User: The target is the ATP synthase epsilon chain from Acidobacteriota.
Target sequence: MNALKLEILTPEKAVLNEEVMQVELQGEYGRLGILPEHTSLIAKLDFGILEYTKADKEIKKILCGKGVLEINNNHMMVLVDSAEDPENIDVNRAEEAKKRAEERLKSKDSKIDTYRAELALKRAIQRIQFSKRK
Starting antibody Fv, heavy then light chain: VH: QVQLVQSGAEVKKPGSSVKVSCKASGYYVDLFLINWVRQAPGQGLEWIGQIDLEDGETNYNAKFQGRVTITVDKSTTTAYMELSSLRSEDTAVYFCAGGPNIGGRVLRPYWGQGTTVTVSS VL: DIQMTQSPSSLSASVGDRVTITCKASQDISNYLAWYQQKPGKAPKFLIYYASNRAWGVPDRFSGSGSGTDFTLTISSLQPEDFATYFCQQGSSLPLTFGQGTKLEIK

A model of the two together, with the target as the first chain:
């Protein structure tokens, strides 16, 4: 058998549980490519696109939040704080979130958590970019 | 390769304290949320409390508030549960269980092997 | 606190039987319900998460169902290695709470 068991979980639900031929996703230090029979691994994940290749070679995309990846015995568990179908992204809400993050960063108010504002901006930009691929 | 390994069995007298350790080993275990649970002989499981290994934040079951302290040594990724003023009713197997903290939840729990604490006069 | 009530408290069955264990929550917990198997002297083993999803490596004969307050664990064809105690656990709110357990004995 030359397939990888991919499971994606969020705090709200089990998002995916399929056998796949390949997964590419966003690690904290860059993109990670996972093939069947990969050695055991635990890694931190950053916000980004997860791509998986099905047995029929169709490529599917899921927009994932931060979390961890665990691989053991050809089972890949992706534990993330969010996972959504890119086609369900609300572009207007993402543009509003971008504006709010930009205003926080522009204000230079010492009481504003610039770290959180930069993270929110990054997530908003990624959602907008992904939603415009059509 | 992730393991939660607990300290060995303890025999204690009433009125004393016990401190059980739970060492998390593996990559990125510093992101773990660790729960402490106990099981008295012939009884079900009872949640004692939890600690986030990253920031040290705790939550306790009100039943144990005032008698339990949960701490972490971040350098060794080891959680500790200390229960004071021991009574015979505290005789139980104490487990740690946990995994990566994702949105305040543990989606894939790992379990320690358990630590038997016997309180006898 | 959310009370979890399991039924039955014990059960005897033969290899090949279909076994059903129920768990009732004192308030709506949506699907935040896990099932565990525990053998004597061992830590609990994670079986079912989010009420109906099998954990990795759990045989297909185990299935879970339900939402809200009423939940069921089913073993479709009992095997000798299924002798154990089974617990449900709610993860909706703190404190985390468990059912009292169902002891499954195999004749």
């Amino acid at each position: 058998m030359n397939a990888l068991k991919l499971e994606i979980l969020t705090p709200e639900k089990a998002v995916l549980n399929e056998e796949v031929m390949q997964v590419e996703l966003q690690g904290e230090y860059g993109r990670l490519g996972i093939l069947p029979e990969h050695t055991s691994l635990i890694a931190k994940l950053d916000f980004g696109i997860l791509e998986y290749t099905k047995a029929d070679k169709e490529i599917k995309k899921i927009l994932c939040g931060k979390g961890v990846l665990e691989i053991n015995n050809n089972h890949m568990m992706v534990l993330v704080d969010s996972a959504e179908d890119p086609e369900n992204i609300d572009v207007n809400r993402a543009e509003e979130a971008k504006k709010r993050a930009e205003e926080r960063l522009k204000s230079k108010d010492s009481k504003i958590d610039t770290y959180r504002a930069e993270l929110a901006l990054k997530r908003a930009i990624q959602r907008i970019q992904f939603s415009k691929r059509k | 390769q992730v393991q939660l390994v607990q300290s060995g069995a303890e025999v204690k007298k009433p009125g004393s304290s016990v401190k059980v350790s739970c060492k998390a080993s593996g990559y990125y275990v510093d992101l773990f949320l660790i729960n402490w649970v106990r099981q008295a002989p012939g009884q079900g499981l009872e949640w004692i409390g939890q600690i986030d290994l990253e920031d040290g934040e705790t939550n306790y079951n009100a039943k144990f508030q005032g008698r339990v302290t949960i701490t972490v040594d971040k350098s060794t990724t080891t959680a500790y549960m200390e229960l004071s003023s021991l009574r015979s009713e505290d005789t139980a197997v104490y487990f740690c269980a946990g995994g990566p903290n994702i949105g305040g939840r543990v989606l894939r729990p790992y379990w320690g092997q358990g630590t038997t604490v016997t309180v006898s006069s | 606190d959310i009370q979890m009530t399991q039924s039955p408290s014990s059960l005897s069955a033969s290899v090949g039987d279909r076994v059903t264990i129920t768990c009732k929550a004192s308030q709506d917990i949506s699907n935040y319900l896990a099932w565990y198997q525990q053998k004597p002297g061992k830590a609990p083993k994670f079986l079912i998460y989010y009420a109906s999803n099998r954990a990795w490596g759990v045989p297909d004969r185990f299935s879970g169902s339900g939402s809200g307050t009423d939940f069921t664990l089913t073993i479709s064809s009992l095997q000798p290695e299924d002798f154990a105690t089974y617990f449900c656990q709610q993860g909706s709110s703190l404190p985390l709470t468990f059912g009292q357990g169902t002891k499954l004995e195999i004749k």
Residues are numbered sequentially along each chain. Both the structures and the effects on binding discussed here are computed estimates, not experimental measurements.
Step one makes three swaps: tryptophan in place of heavy-chain Tyr28, valine in place of light-chain Tyr49 and aspartate in place of light-chain Tyr50. Tyr28, in CDR-H1, lies against the target's Ile42, Ala43 and Lys44. Tyr49, a framework residue, hydrogen-bonds to Glu7 and touches Leu9. Tyr50, in CDR-L2, hydrogen-bonds to the backbone of Thr10 and Pro11 and covers Glu12, Lys13 and Ala14. What happens?

Advisor: Predicted affinity decreases, so the start remains the best design so far. Trp28 keeps Ile42 but trades Ala43 and Lys44 for Val68, Leu69 and Glu70. Val49 has no steady contact, and Asp50 only grazes its old neighbors. A new salt bridge from heavy-chain Glu57 to the target's Lys111 doesn't make up the difference. One likely factor is that valine cannot replace tyrosine's hydrogen bond to Glu7, but the three swaps can't be separated.

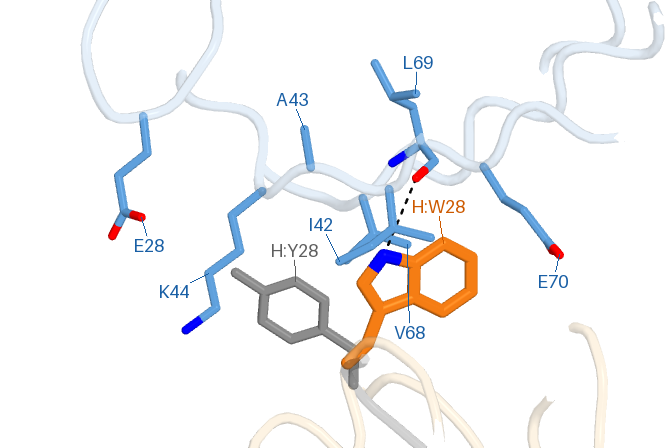
Tryptophan in place of heavy-chain Tyr28, near the target's Ile42, Ala43, Lys44, Val68 and Glu70; old side chain gray, new one orange, target residues blue. In every panel, a dashed line is a polar contact in that particular model; only those that persist from model to model count as bonds in the text.

User: Next, glycine in place of heavy-chain Ile102. This CDR-H3 residue reaches the target's Pro11, Gly67, Leu79, Val80 and Asp81. How does it fare?

Advisor: It is expected to hurt badly, and the swap is dropped. The model finds no reliable placement for the variant, so there are no new contacts to read. Glycine has no side chain, which probably leaves the mostly nonpolar patch around Leu79 and Val80 without a partner.

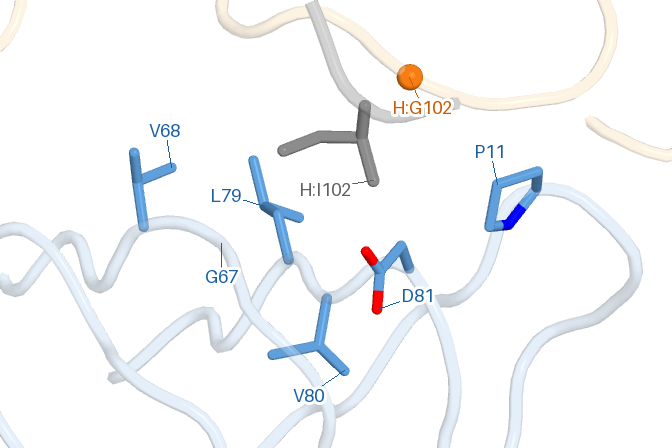
Glycine in place of heavy-chain Ile102, laid onto the earlier design's pose, with the target's Pro11, Gly67, Leu79, Val80 and Asp81.

User: Now three together: serine in place of heavy-chain Gly103, phenylalanine in place of heavy-chain Leu107 and phenylalanine in place of light-chain Tyr49. In CDR-H3, Gly103 just skims the target's Pro11, while Leu107 nestles against Leu9, Thr10 and Leu79. Tyr49 still bonds to Glu7 and touches Leu9.

Advisor: The predicted loss is large, and the best design so far stands. Again the variant has no dependable modelled placement. Phenylalanine lacks the hydroxyl that tyrosine could use with Glu7, which may contribute, but nothing here says which swap matters most.

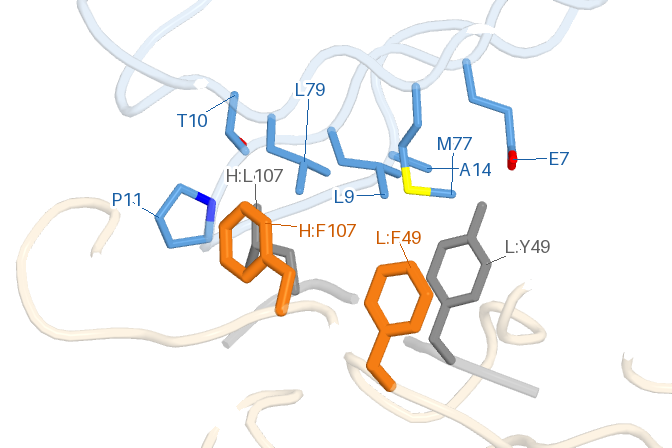
Phenylalanine in place of heavy-chain Leu107 and of light-chain Tyr49, with the target's Glu7, Leu9, Thr10 and Leu79.

User: What about lysine in place of light-chain Trp56? That CDR-L2 residue rests on the target's Asn73 and His75 and hydrogen-bonds to His75.

Advisor: Predicted binding is weaker, so Trp56 stays. Lys56 makes only slight contact with Asn72 and His75. Light-chain Tyr32 and Tyr50 pick up contacts around Thr10 and Pro11, without rescuing the prediction. Lysine has none of tryptophan's broad aromatic surface, a plausible reason for the loss.

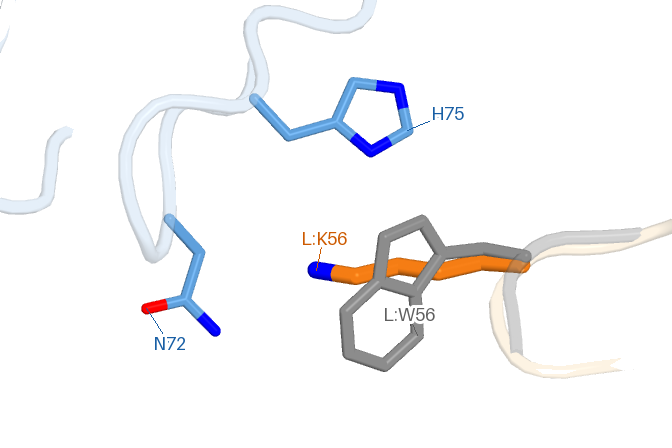
Lysine in place of light-chain Trp56, with the old binder laid onto the new pose, beside the target's Asn72 and His75.

User: This step puts phenylalanine in place of heavy-chain Tyr28, phenylalanine in place of heavy-chain Leu31 and arginine in place of light-chain Asn31. Tyr28 covers Ile42, Ala43 and Lys44 of the target; Leu31, also in CDR-H1, meets Lys44; and Asn31, in CDR-L1, just grazes Glu12.

Advisor: The prediction is essentially unchanged, and none of the three is carried forward. Phe28 keeps all of its predecessor's contacts, Phe31 adds Val68 to Lys44, and Arg31 finds no steady partner. Elsewhere, light-chain Tyr49 loses its bond to Glu7, and Tyr50 loses its bonds to the backbone of Thr10 and Pro11. Perhaps the added nonpolar contact offsets those losses, but the contacts don't settle it.

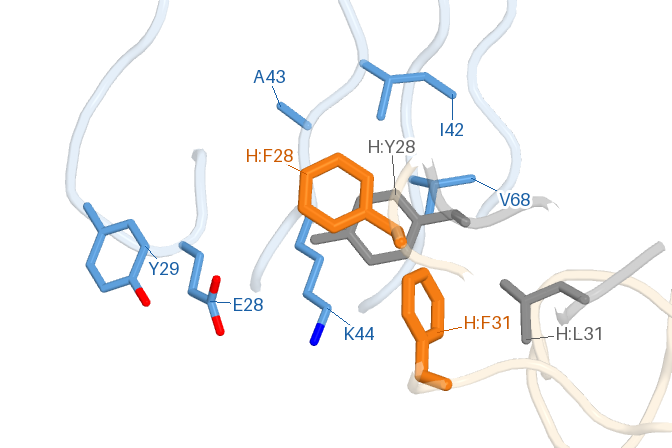
Phenylalanine in place of heavy-chain Tyr28 and Leu31, with the target's Ile42, Ala43, Lys44 and Val68.

User: Back to heavy-chain Ile102, with its contacts at Pro11, Gly67, Leu79, Val80 and Asp81. Suppose tryptophan takes its place?

Advisor: The predicted effect is negative, and isoleucine is retained. Trp102 reaches Thr10, Pro11, Leu79 and Val80 but gives up Gly67 and Asp81, and the whole pose shifts. Heavy-chain Glu54 gains a salt bridge with Lys44, while Arg105 leaves Pro11 and Leu107 leaves Leu9. Tryptophan is nonpolar enough for this patch, so its bulk is the likelier problem.

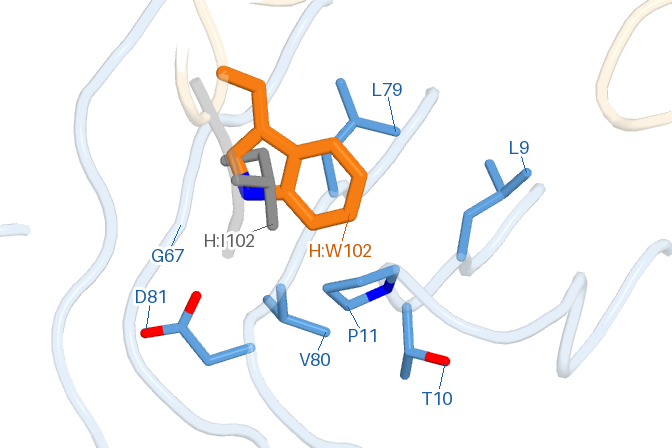
Tryptophan in place of heavy-chain Ile102, with the target's Thr10, Pro11, Gly67, Leu79, Val80 and Asp81.

User: Try leucine at that same position, in place of Ile102, along with leucine in place of heavy-chain Tyr27 and tyrosine in place of heavy-chain Arg108. Tyr27, in CDR-H1, lightly meets the target's Ile42. Arg108, in CDR-H3, forms a salt bridge with Glu70 and lies on Met77.

Advisor: A large predicted loss follows, and all three are set aside. The model can't place this variant reliably either. Tyrosine carries no positive charge to pair with Glu70, a possible contributor, though the swaps at 27 and 102 are just as much in question.

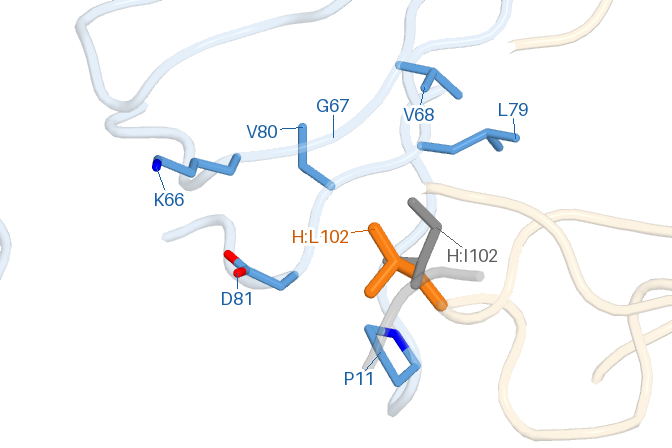
Leucine in place of heavy-chain Ile102, laid onto the earlier design's pose, with the target's Pro11, Gly67, Leu79, Val80 and Asp81.

User: Here is a single swap: tyrosine in place of heavy-chain Pro100, a CDR-H3 residue that sits against the target's Val68.

Advisor: Predicted affinity increases by a wide margin, and this becomes the best design so far, with Tyr100 carried forward. Tyr100 still meets Val68. Heavy-chain Glu57 gains a salt bridge with Lys111, and the backbone of light-chain Ser92 hydrogen-bonds to Arg116, while Arg108 loses its salt bridge with Glu70. Tyrosine's larger aromatic side chain probably covers the nonpolar surface better than proline did.

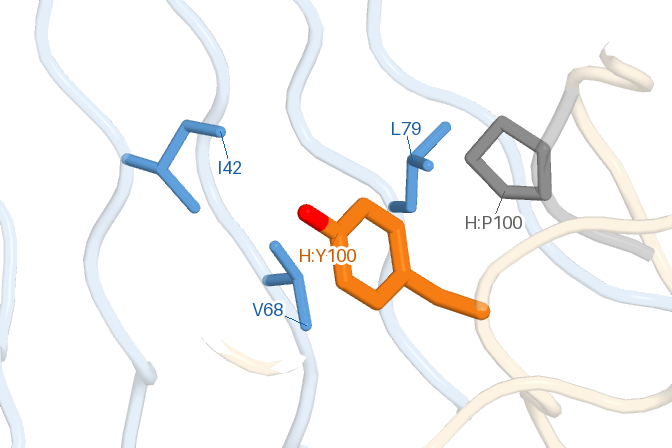
Tyrosine in place of heavy-chain Pro100, with the target's Ile42, Val68 and Leu79.

User: On that design, the next step places proline at heavy-chain Leu107, lysine at heavy-chain Arg108 and phenylalanine at light-chain Tyr50. Leu107 now touches Leu9, Thr10, Pro11 and Leu79 of the target; Arg108 touches Met77 and Leu79; Tyr50 spans Pro11 to Ala14 and hydrogen-bonds to the backbone of Thr10 and Pro11.

Advisor: This combination is expected to hurt, and the Tyr100 design remains the best so far. Pro107 keeps only Leu79. Lys108 does form a salt bridge with Glu70, and Phe50 keeps its neighbors but not the hydrogen bonds. The bonds from Glu57 to Lys111 and from Ser92 to Arg116 also vanish. Leucine's lost nonpolar contacts may explain part of this, but the swaps were made together.

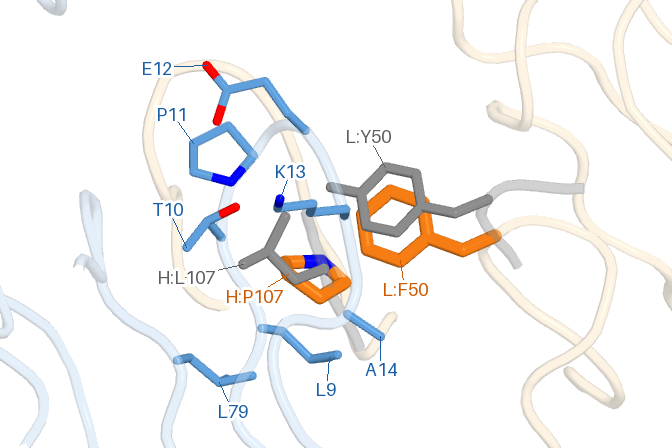
Phenylalanine in place of light-chain Tyr50 and proline in place of heavy-chain Leu107, with the target's Leu9, Thr10, Pro11, Glu12, Lys13, Ala14 and Leu79.

User: Consider glutamine in place of heavy-chain Leu31, arginine in place of heavy-chain Ile102 and glutamine in place of light-chain Asn53. Leu31 meets the target's Lys44, Ile102 touches Pro11, Leu79, Val80 and Asp81, and Asn53, in CDR-L2, touches Ala14.

Advisor: Predicted binding is much weaker, so nothing changes in the best design so far. Gln31 has no steady contact, and Gln53 keeps Ala14. Arg102 holds Pro11 and gains a salt bridge with Asp81, but loses Leu79 and Val80. Putting a charged side chain where a nonpolar one met those two residues is a likely cost, though glutamine at 31 may share the blame.

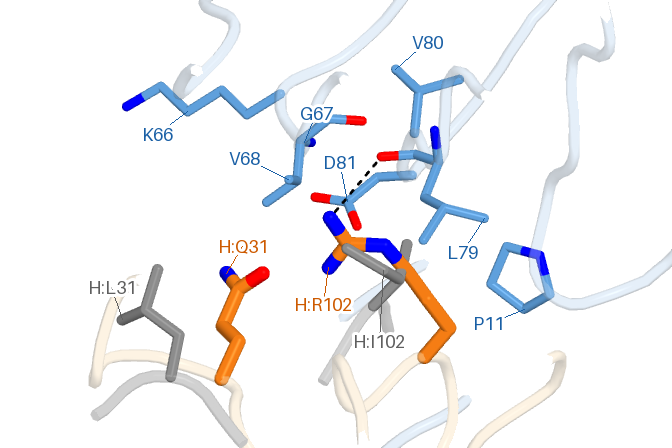
Arginine in place of heavy-chain Ile102 and glutamine in place of Leu31, with the target's Pro11, Gly67, Leu79, Val80 and Asp81.

User: Three CDR-H3 swaps now: phenylalanine in place of heavy-chain Gly103, threonine in place of Gly104 and phenylalanine in place of Tyr110. Gly103 brushes the target's Pro11, Tyr115 and Leu119; Gly104 hydrogen-bonds to Tyr115 through its backbone; Tyr110 hydrogen-bonds to Glu70.

Advisor: The predicted effect is strongly negative, and the three are discarded. Phe103 does gain Leu9, Thr10, Pro11 and Leu79, but the pose shifts and Ile102 loses Pro11 and Leu79. Thr104 and Phe110 have no steady contacts, although Tyr100 now hydrogen-bonds to Glu70. One reading is that bulky Phe103 displaces Ile102; the other two swaps could matter as well.

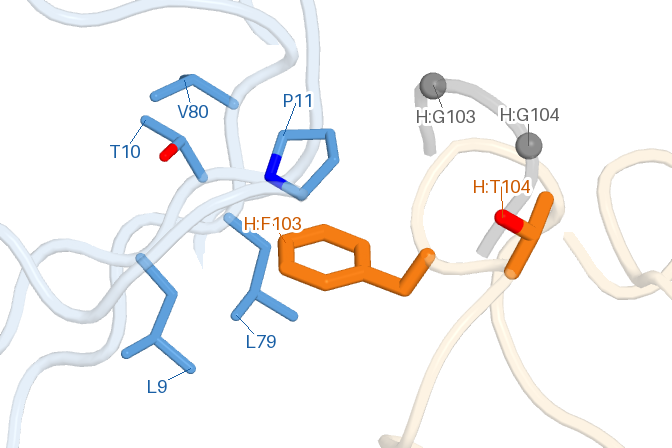
Phenylalanine in place of heavy-chain Gly103 and threonine in place of Gly104, with the old binder laid onto the new pose, near the target's Leu9, Thr10, Pro11, Leu79 and Val80.

User: And tyrosine in place of heavy-chain Gly104, serine in place of light-chain Tyr49 and glutamine in place of light-chain Trp56? Gly104 has its backbone bond to Tyr115, Tyr49 its contacts with Glu7 and Leu9, and Trp56 now lies against the target's Lys5 and His75.

Advisor: A large predicted loss, and the best design so far is untouched. No trustworthy placement emerges, so the new contacts are unknown. Serine and glutamine both lack the aromatic surface of the residues they replace, which may be part of it, but the effect can't be assigned to any one swap.

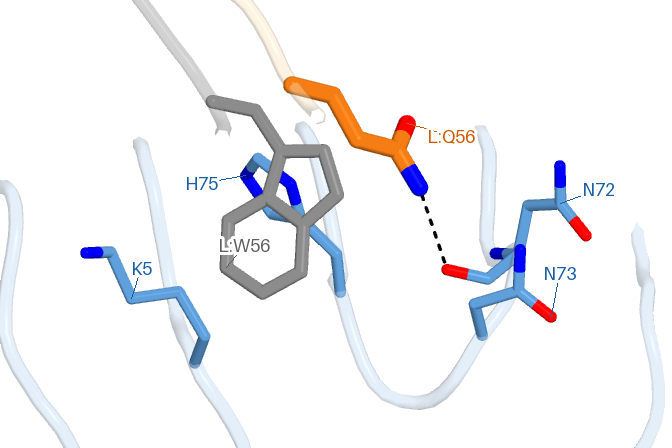
Glutamine in place of light-chain Trp56, with the target's Lys5, Asn72, Asn73 and His75.

User: Another triple: aspartate in place of heavy-chain Tyr27, phenylalanine in place of light-chain Tyr32 and tyrosine in place of light-chain Leu96. Tyr27 touches the target's Ile42, Tyr32, in CDR-L1, touches Glu12, and Leu96, in CDR-L3, has no steady contact.

Advisor: The predicted effect is positive, and all three swaps are carried forward in a new best design so far. Asp27 still meets Ile42, Phe32 still meets Glu12, and Tyr96 still touches nothing steadily. Arg108 regains its salt bridge with Glu70 and Trp56 its hydrogen bond to His75, while the bonds to Lys111 and Arg116 disappear. The swapped residues' own contacts don't explain the gain, and it can't be credited to any one of them.

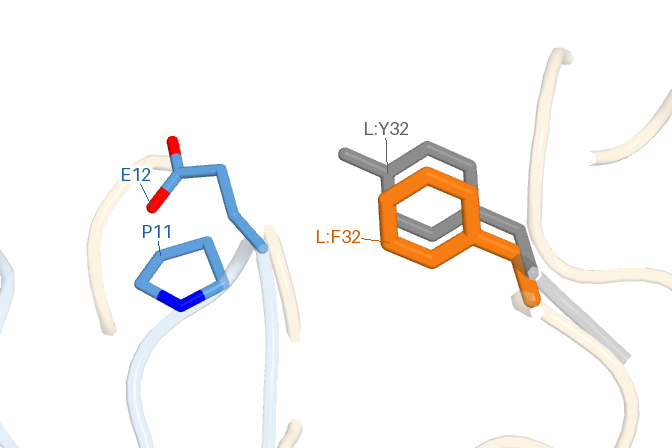
Phenylalanine in place of light-chain Tyr32, with the target's Pro11 and Glu12.

User: On this design, what does phenylalanine do alone in place of heavy-chain Tyr28, which touches the target's Ile42 and Lys44?

Advisor: Practically nothing: predicted affinity holds level, and Tyr28 is kept. Phe28 touches the same two residues. The hydroxyl, the only difference between the side chains, seems dispensable here.

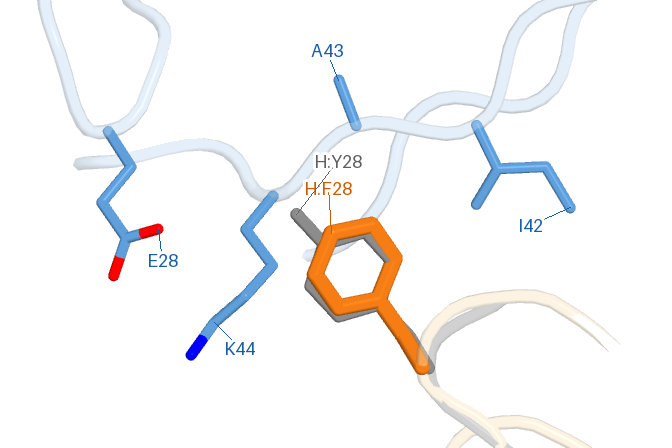
Phenylalanine in place of heavy-chain Tyr28, with the target's Ile42, Ala43 and Lys44.

User: Which design comes out best overall?

Advisor: The one carrying heavy-chain Tyr100 and Asp27 with light-chain Phe32 and Tyr96. Its predicted binding is far stronger than the start's.
Best design, heavy then light chain: VH: QVQLVQSGAEVKKPGSSVKVSCKASGDYVDLFLINWVRQAPGQGLEWIGQIDLEDGETNYNAKFQGRVTITVDKSTTTAYMELSSLRSEDTAVYFCAGGYNIGGRVLRPYWGQGTTVTVSS VL: DIQMTQSPSSLSASVGDRVTITCKASQDISNFLAWYQQKPGKAPKFLIYYASNRAWGVPDRFSGSGSGTDFTLTISSLQPEDFATYFCQQGSSLPYTFGQGTKLEIK

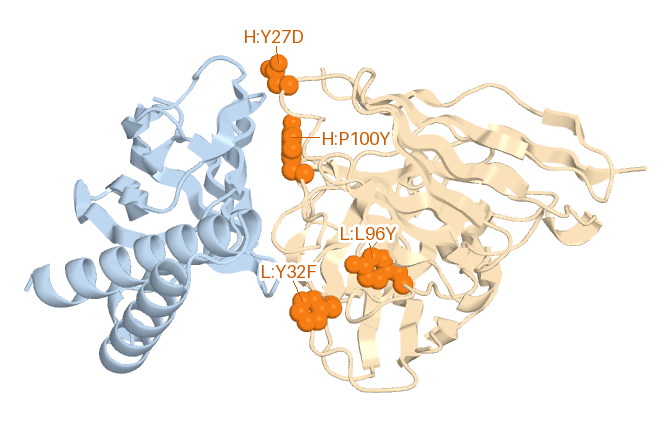
The whole final complex, target pale blue and binder pale orange, with the side chains that differ from the start as orange spheres.

User: So what does this target want from a binder?

Advisor: The predictions favor a nonpolar, mid-sized side chain at heavy-chain 102, against Pro11, Leu79 and Val80. Glycine and tryptophan each lose there alone, and leucine and arginine lose in combinations. Tyrosine at heavy-chain 100, near Ile42 and Val68, has the clearest support, since it was tested alone. At heavy-chain 28 an aromatic ring suffices, with or without the hydroxyl, though tryptophan appeared in a losing set.

On the light chain, keep tryptophan at 56 beside His75: lysine alone is predicted to weaken binding. Tyrosines at 49 and 50 look worth keeping, but more tentatively, because their replacements were always grouped and one neutral step lost their hydrogen bonds.

Leucine at heavy-chain 107, arginine at 108 facing Glu70, tyrosine at 110 and the small glycines at 103 and 104 also look sensible to preserve. Every replacement there sat in a losing combination, so the evidence is suggestive only. Avoid trading nonpolar contact for a new salt bridge alone: arginine at 102 gained one with Asp81, and its combination still fared much worse in the predictions.